Q: The target is an anti-sigma factor antagonist from Rhodobacterales, with this sequence: MMQATETADGVLVLTVTAERIDAASAVHFKDGFRDATAAHGGRVVMDLAPVSFMDSSGLGAMVAALKSLGGRKLEICGLAPAVDKVFRLTRMDKVFIVHEQLDRALTQDGPEGADAA

The starting design is a 65-residue minibinder: MSKEEMFEKVMKRLGKALSRVNKALREGKPVEEPAKEAQKYIRLMLEIHFGEKPEDEEEFKKFFQ

The two are predicted to dock like this:
Amino acid sequence: MMQATETADGVLVLTVTAERIDAASAVHFKDGFRDATAAHGGRVVMDLAPVSFMDSSGLGAMVAALKSLGGRKLEICGLAPAVDKVFRLTRMDKVFIVHEQLDRALTQDGPEGADAA
Amino acid sequence: MSKEEMFEKVMKRLGKALSRVNKALREGKPVEEPAKEAQKYIRLMLEIHFGEKPEDEEEFKKFFQ
């Protein structure tokens, strides 16, 4: 459900390969996230570009993933327009560090350099 | 009511609020009320996850397993 790539700078990039994060896939998502991040103590950037749908189970899985990082921020990028709108309407963009795209996330400015709007 | 039951109810209500937001967006209707409702349940979800610092690792694992 996730493809993990580590950059030369030690950033773990997780690409979600599912089209939906919902009740049917939430457990698989959480397990994949935990497995990919278990030995990684640096920045984690999740690329949601393939994802076109997320419901309340998906949002819950994202928060569980954030909690599993033990105080580290979870950075995300590639939000589809429909998902991005829901994030902004519900203020989930204040919970996560949101980047416009992966290239922006991988510049030297990390969690605090992301566009808050 | 147990924390597990409370969490399940919060998640169901969040799902309904998000569905209403999406429906309002599709129909060009005001989204502010269902969006505020969704924000309320997201806040409750976050409080269940982060509002009390877990002093007991077993209680923490219960919410994720």
């Amino acid at each position: 459900m996730m493809q993990a790539t580590e950059t030369a700078d030690g950033v773990l990039v997780l690409t979600v390969t599912a089209e939906r994060i919902d009740a049917a896939s939430a457990v698989h998502f959480k397990d994949g996230f935990r497995d990919a991040t278990a030995a990684h103590g640096g920045r984690v950037v999740m690329d949601l570009a393939p994802v076109s749908f997320m419901d309340s189970s998906g949002l819950g899985a994202m928060v569980a993933a954030l909690k599993s990082l033990g105080g580290r921020k979870l950075e995300i990028c590639g939000l589809a327009p429909a998902v991005d709108k829901v994030f902004r309407l519900t203020r989930m963009d204040k919970v996560f560090i949101v980047h416009e795209q992966l290239d922006r996330a991988l510049t030297q400015d990390g969690p605090e350099g992301a566009d808050a709007a | 009511m147990s924390k597990e039951e409370m969490f399940e109810k919060v998640m169901k209500r969040l799902g309904k609020a998000l569905s209403r937001v999406n429906k309002a967006l599709r129909e060009g209707k005001p989204v502010e009320e269902p969006a505020k409702e969704a924000q309320k349940y997201i806040r409750l979800m976050l409080e269940i996850h982060f509002g009390e610092k877990p002093e007991d690792e077993e209680e923490f694992k219960k919410f994720f397993q």

How does it sit on the target?

A: It uses two helices. On the first, binder M11, L14 and L18 gather around target S56, while L25 reaches target K85 and L89. On the second, Q39 hydrogen-bonds to the backbone of target L89, and I42 rests against target T90 and M92. Further along, binder M45, L46, H49 and F50 cluster around target V63.

All structures and binding outcomes here are computed predictions, with no experiment behind them. Each variant is made from the baseline, the best design so far, and compared with it.

Q: Does F50Y, on the second helix, make a stronger binder or a weaker one?

A: A much stronger one, by prediction. F50 lies against target V63, L66 and K67, whereas Y50 meets target K73 and the whole binder shifts. Binder M11 leaves target S56 for V63, L14 also leaves S56, and F7 and L18 gain target K67 and T90 respectively. The benefit may come from this new seating more than from the added hydroxyl itself. F50Y enters the baseline.

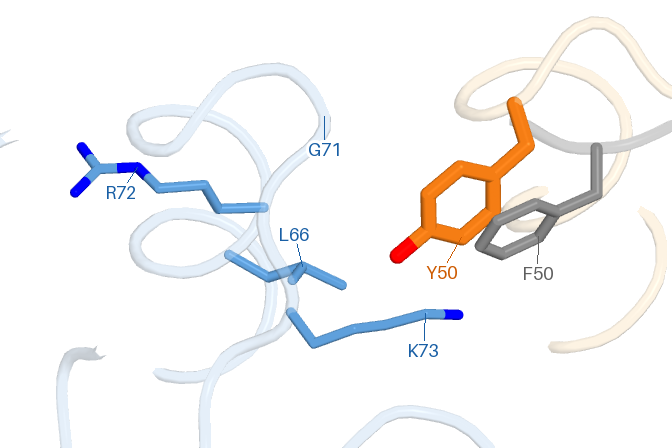
F50Y near target L66, G71, R72 and K73, with the old binder laid onto the new pose, the old side chain gray, the new one orange and target residues blue. Each close-up shows one of several predicted models, with close polar atoms joined by dashes; only those that persist from model to model count as bonds in the text.

Q: Is complex formation favoured or disfavoured by L25M, on the first helix?

A: Disfavoured, the model says. L25 touches target L89, and the longer methionine adds K85 and V86, but binder V21 loses target T90. Wider reach may not repay that loss and the cost of ordering a flexible side chain. L25 stays.

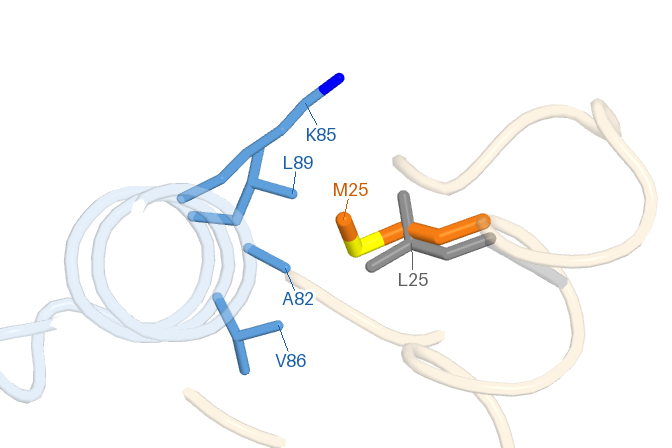
L25M beside target A82, K85, V86 and L89.

Q: What do N22L and H49Q together do to binding?

A: They are predicted to impair it. On the first helix, N22 only grazes the target, while leucine settles against D55, S56, L59 and V86 there. On the second, Q49 gives up the histidine's contact with target L66 and hydrogen-bonds to the backbone of K67 instead of G70. Neither edit can be blamed alone, and both are dropped.

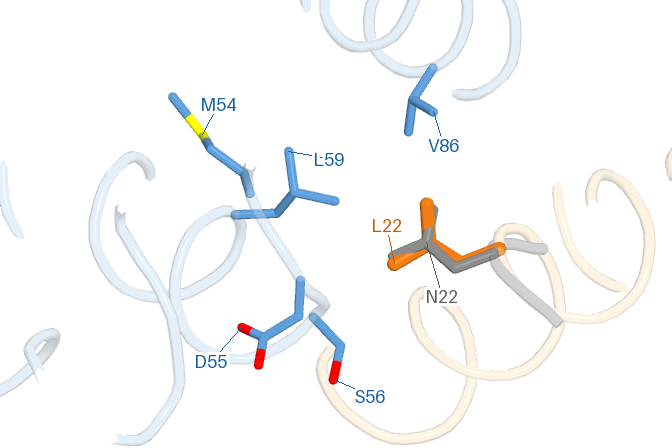
N22L beside target M54, D55, S56, L59 and V86.

Q: Which better describes the M11L variant, stronger than the baseline or weaker?

A: Far weaker, as modelled. M11, on the first helix, fits against target G60 and V63. With leucine the binder cannot be placed reliably, so there are no new contacts to interpret. Perhaps the surface beside the glycine suits a slender methionine better than a branched side chain. M11 stays.

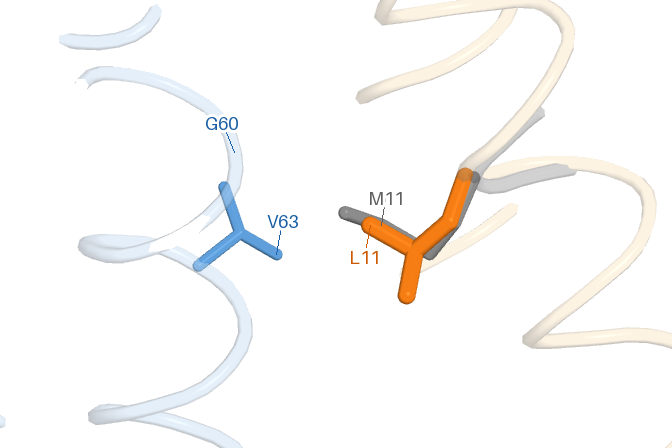
M11L near target G60 and V63, with the variant laid onto the earlier pose.

Q: Does I42M, on the second helix, favour or disfavour the complex?

A: It is expected to disfavour it. Both side chains touch target M92 and V95, but binder M45 loses target V95 and H49 loses target L66. The stiffer isoleucine may help seat the rest of this helix, and it is retained.

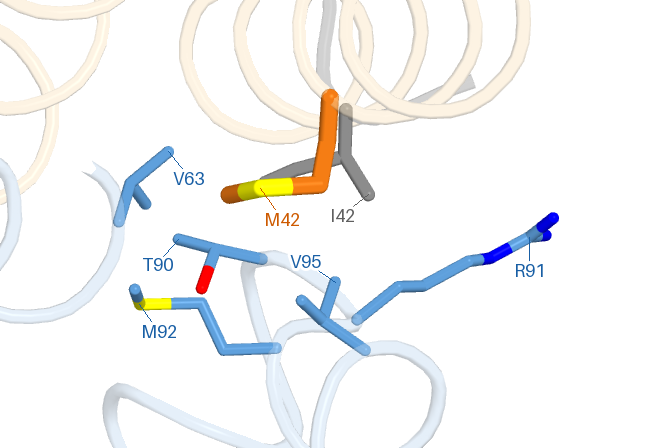
I42M among target V63, T90, R91, M92 and V95.

Q: Explain what L46K, a turn further along, does to binding.

A: It enhances predicted binding. Lysine keeps the leucine's contact with target V95, plausibly through its hydrocarbon stem. Binder M11 gains target A64 and L14 gains target V63, while I42 loses target V95 and H49 moves its hydrogen bond from the backbone of target G70 to G71. No salt bridge appears for the lysine, so the benefit may be indirect. L46K joins F50Y in the baseline.

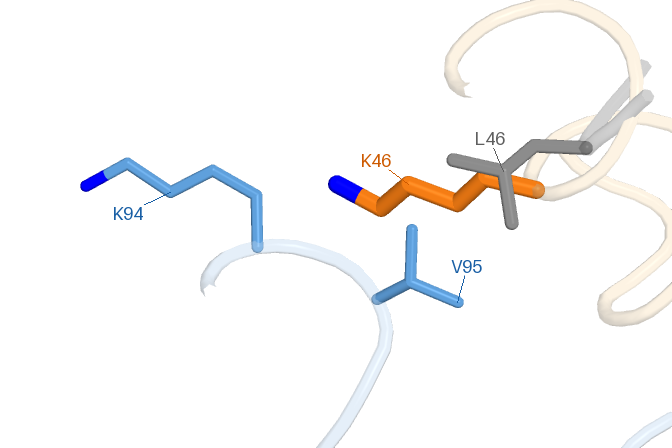
L46K beside target K94 and V95.

Q: Is the variant with the neighbouring edit M45W stronger or weaker?

A: Neither; it is predicted to bind about equally. Tryptophan keeps target V63 and L66 and trades V95 for K67. Binder H49 regains its bond to target G70 but loses L66, and M11 and L14 lose target A64 and V63 respectively. The changes seem to cancel, and the edit is not kept.

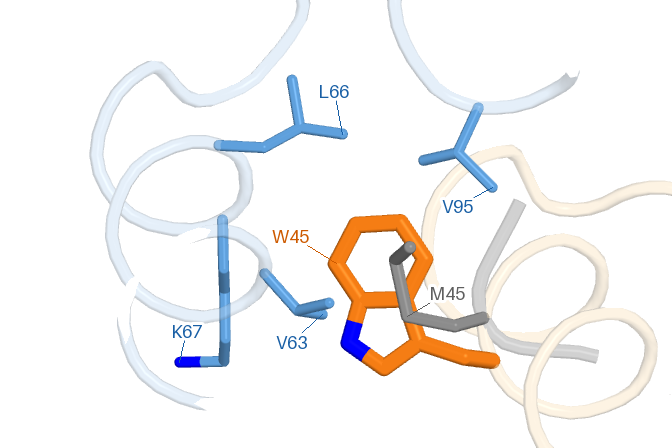
M45W beside target V63, L66, K67 and V95.

Q: Is complex formation favoured or disfavoured by F7P?

A: Disfavoured, in the prediction. F7, early in the first helix, leans on target K67, while proline finds no lasting contact. Binder M6 takes up K67, and L18 loses target S56. Proline removes the aromatic surface and lacks a backbone amide hydrogen, so it may also disturb the helix. F7 stays.

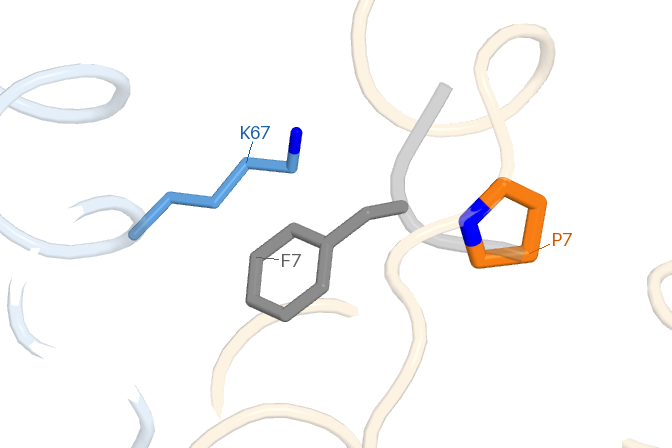
F7P near target K67.

Q: What does L18I, in the same helix, do to binding?

A: It impairs modelled binding. Isoleucine keeps target S56 and L59 but misses T90, and binder F7 replaces L14 against target V63. Branching closer to the backbone probably makes it harder to span this patch. L18 stays.

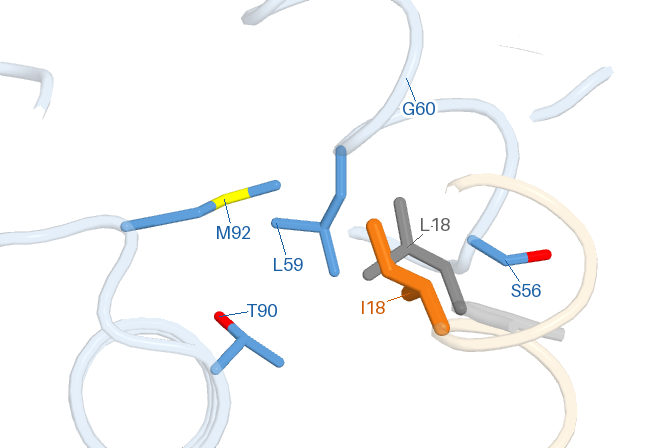
L18I among target S56, L59, G60, T90 and M92.

Q: Does Q39L, on the second helix, give a stronger or a weaker binder?

A: A far weaker one, by prediction. Leucine still touches target R91, but loses T90 and cannot make the glutamine's hydrogen bond to the L89 backbone. Binder H49 also loses its hold on target G70 and G71. This suggests that Q39 is a polar anchor that positions the helix, and it stays.

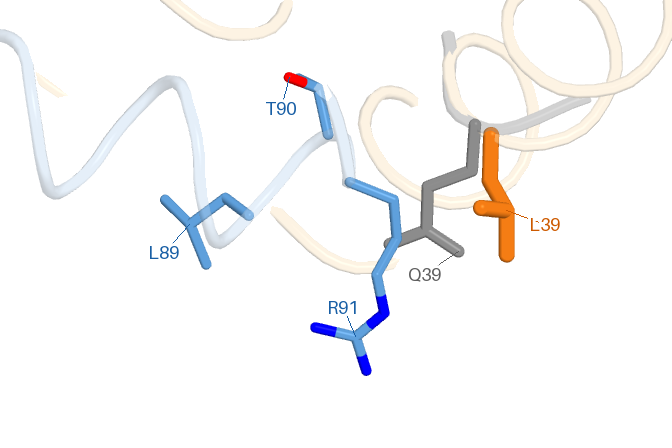
Q39L beside target L89, T90 and R91.

Q: Does A38R, next door, favour or disfavour the complex?

A: It strongly disfavours it in the model. A38 sits against target T90, and with arginine no dependable binding arrangement emerges. A likely reading is that a long, charged side chain cannot fit where a methyl group does. A38 stays.

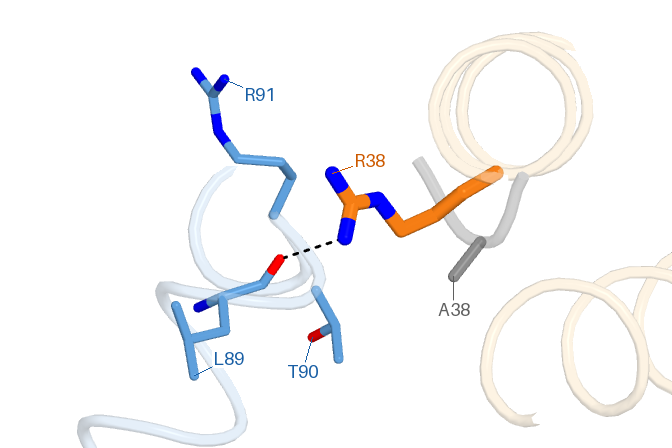
A38R near target L89, T90 and R91.

Q: Explain what L18Q with Q39D does to binding.

A: The pair is computed to impair it. Q18 leaves target S56 and L59, touches M92 and hydrogen-bonds to the T90 backbone. D39 exchanges the bond to target L89 for salt bridges with R91 and K94. Meanwhile binder A38 loses target T90 and I42 loses target M92. The new polar links may not repay the lost packing and the cost of shedding water, though the edits' shares are unknown. Neither is kept.

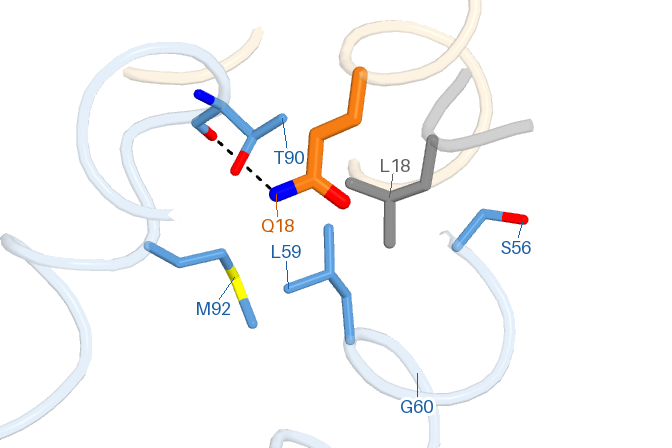
L18Q among target S56, L59, G60, T90 and M92.

Q: Is the Y50L variant stronger or weaker than the baseline?

A: Weaker, as predicted by the model. In this baseline Y50 rests on target K73 and hydrogen-bonds to the V95 backbone. Leucine does neither and touches target G71, while binder H49 loses its bond to target R72. An aromatic ring seems to suit this loop better. Y50 stays.

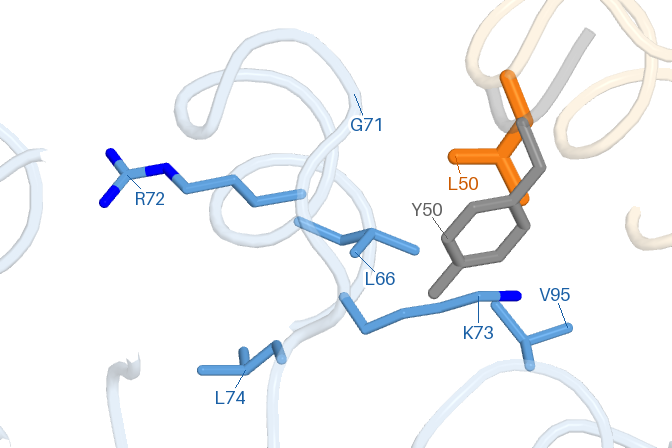
Y50L near target L66, G71, R72, K73, L74 and V95.

Q: Is complex formation favoured or disfavoured by K46I with H49S?

A: Heavily disfavoured, by prediction. I46 touches target V63 as well as V95, but S49 hardly reaches the target, giving up the histidine's packing and its hydrogen bonds to the G71 and R72 backbone. The binder shifts, with M11 returning to target S56 and F7 leaving target K67. Losing the grip on the loop is a plausible cause, but the edits are not separated. Both are dropped.

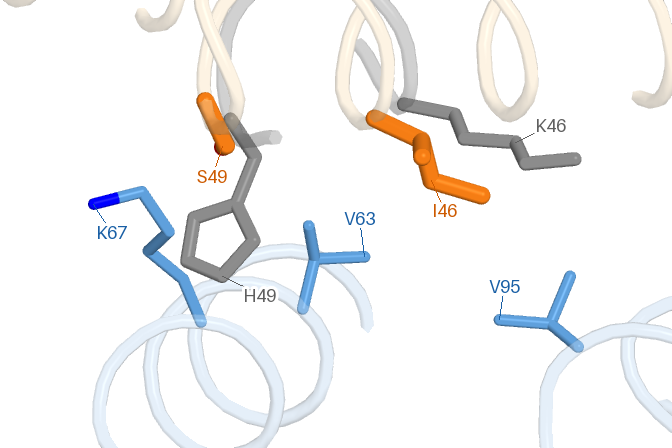
H49S and K46I near target V63, K67 and V95, with the old binder laid onto the new pose.

Q: What does Y50F do to binding?

A: It leaves predicted binding about unchanged. Phenylalanine stays against target K73 without the hydrogen bond to V95, so the ring appears sufficient here. That is striking given the large gain from F50Y. The binder now carries K46, which might support the shifted pose, but the contacts do not settle the matter. The baseline keeps Y50.

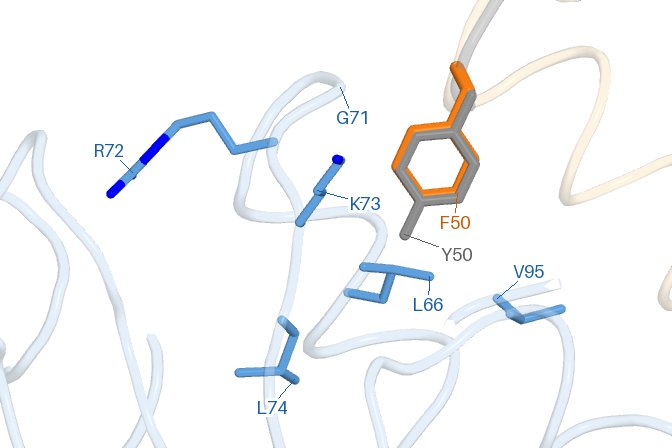
Y50F near target L66, G71, R72, K73, L74 and V95.

Q: Do L14M and L18F, both on the first helix, make a stronger or a weaker binder?

A: A weaker one, in the model. M14 moves from target V63 to L59, and F18 adds target D55, V86 and M92 but loses T90. Binder S19 gains a hydrogen bond to target S56, yet M11 loses target A64 and H49 its bond to target G71. The added bulk may unsettle distant contacts, though neither edit is isolated. Both leucines stay.

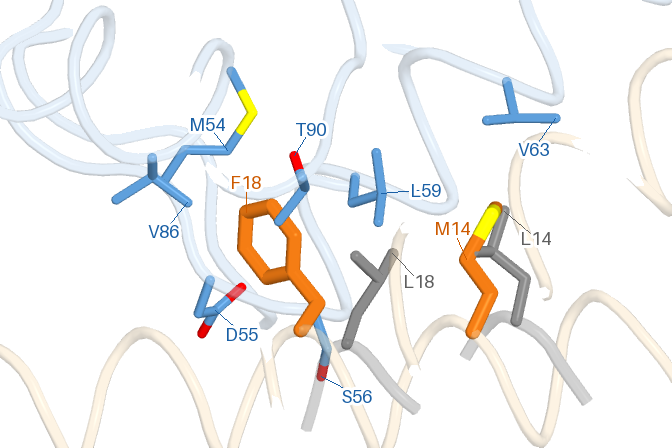
L18F and L14M among target M54, D55, S56, L59, V63, V86 and T90.

Q: Does L25H favour or disfavour the complex?

A: It is predicted to disfavour it. Histidine loses the leucine's contact with target L89 and finds no stable partner, although binder A35 now touches L89. A polar ring is probably a poorer match for this hydrophobic spot. L25 stays.

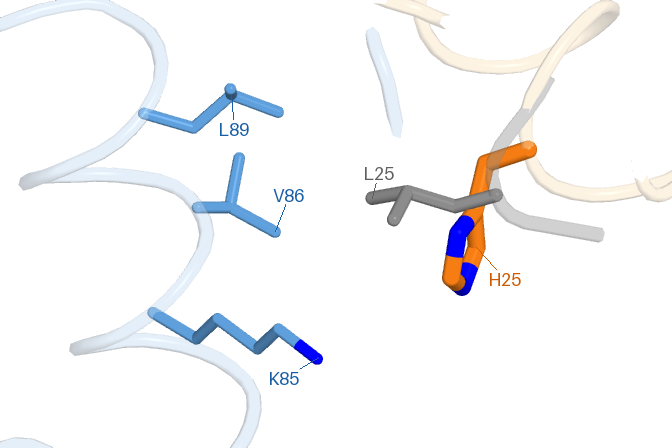
L25H near target K85, V86 and L89.

Q: Explain what S19H with M45F does to binding.

A: Together they enhance computed binding. Position 19, on the first helix, only brushes target S56 with either side chain. F45 keeps target V63 and L66 and exchanges V95 for K67. A phenyl ring may fit that surface well, but tryptophan reaches the same residues without a gain, and neither edit appears alone, so the credit belongs to the pair. Both enter the baseline.

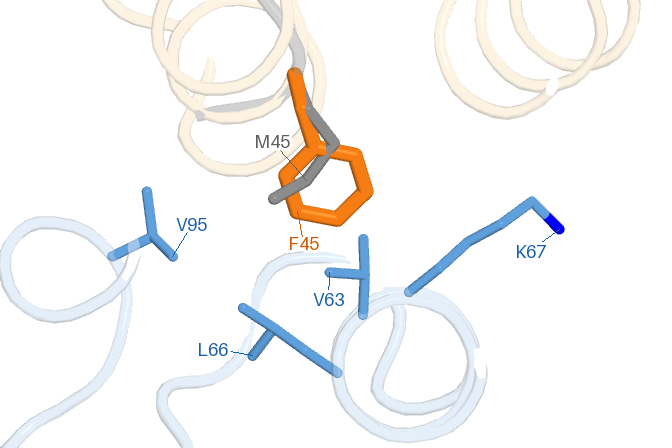
M45F beside target V63, L66, K67 and V95.

Q: Which better describes the G15K variant, stronger or weaker?

A: Neither; its predicted binding is about the same. G15, on the first helix, scarcely meets target S56, whereas lysine lies along S56 and S57 and hydrogen-bonds to S57. Binder L18 also gains target M92, and Y50 target G71. The cost of restraining a lysine may offset these additions. G15 stays.

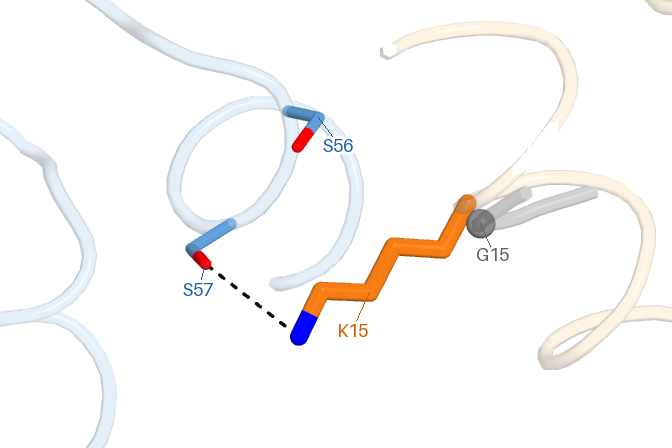
G15K beside target S56 and S57.

Q: Which design is best overall?

A: The one carrying S19H, M45F, L46K and F50Y, predicted to bind far better than the start and with a confidently modelled interface. Its sequence is: MSKEEMFEKVMKRLGKALHRVNKALREGKPVEEPAKEAQKYIRLFKEIHYGEKPEDEEEFKKFFQ

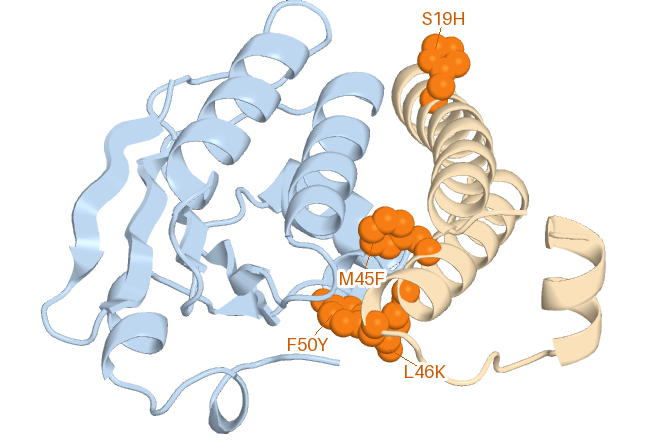
The whole final complex, with the target pale blue, the binder pale orange and side chains that differ from the start as orange spheres.

Q: What does this target want from a binder?

A: On the first helix, the predictions favour a hydrophobic stripe of particular shapes: aromatic F7 against target K67, slender M11 over target V63 and A64, and leucines at 14, 18 and 25 meeting target V63, L59 and L89 respectively. Binder L18 and V21 cover target T90, and E4 adds a salt bridge to target K67.

On the second helix, they favour a small A38 against target T90, branched I42 against target M92, and a hydrophobic residue at 45 over target V63 and L66, best as phenylalanine accompanied by H19. Lysine is preferred to leucine at 46, and either tyrosine or phenylalanine serves at 50 beside target K73 once K46 is present. The polar anchors address the target's backbone, Q39 at L89 and H49 at G71 and R72.

They argue against proline at 7, arginine at 38, giving up those anchors, and assuming that similar hydrophobic residues are interchangeable at 11, 18, 25 or 42. Extra contacts alone do not ensure better predicted binding, especially when they cost contacts elsewhere.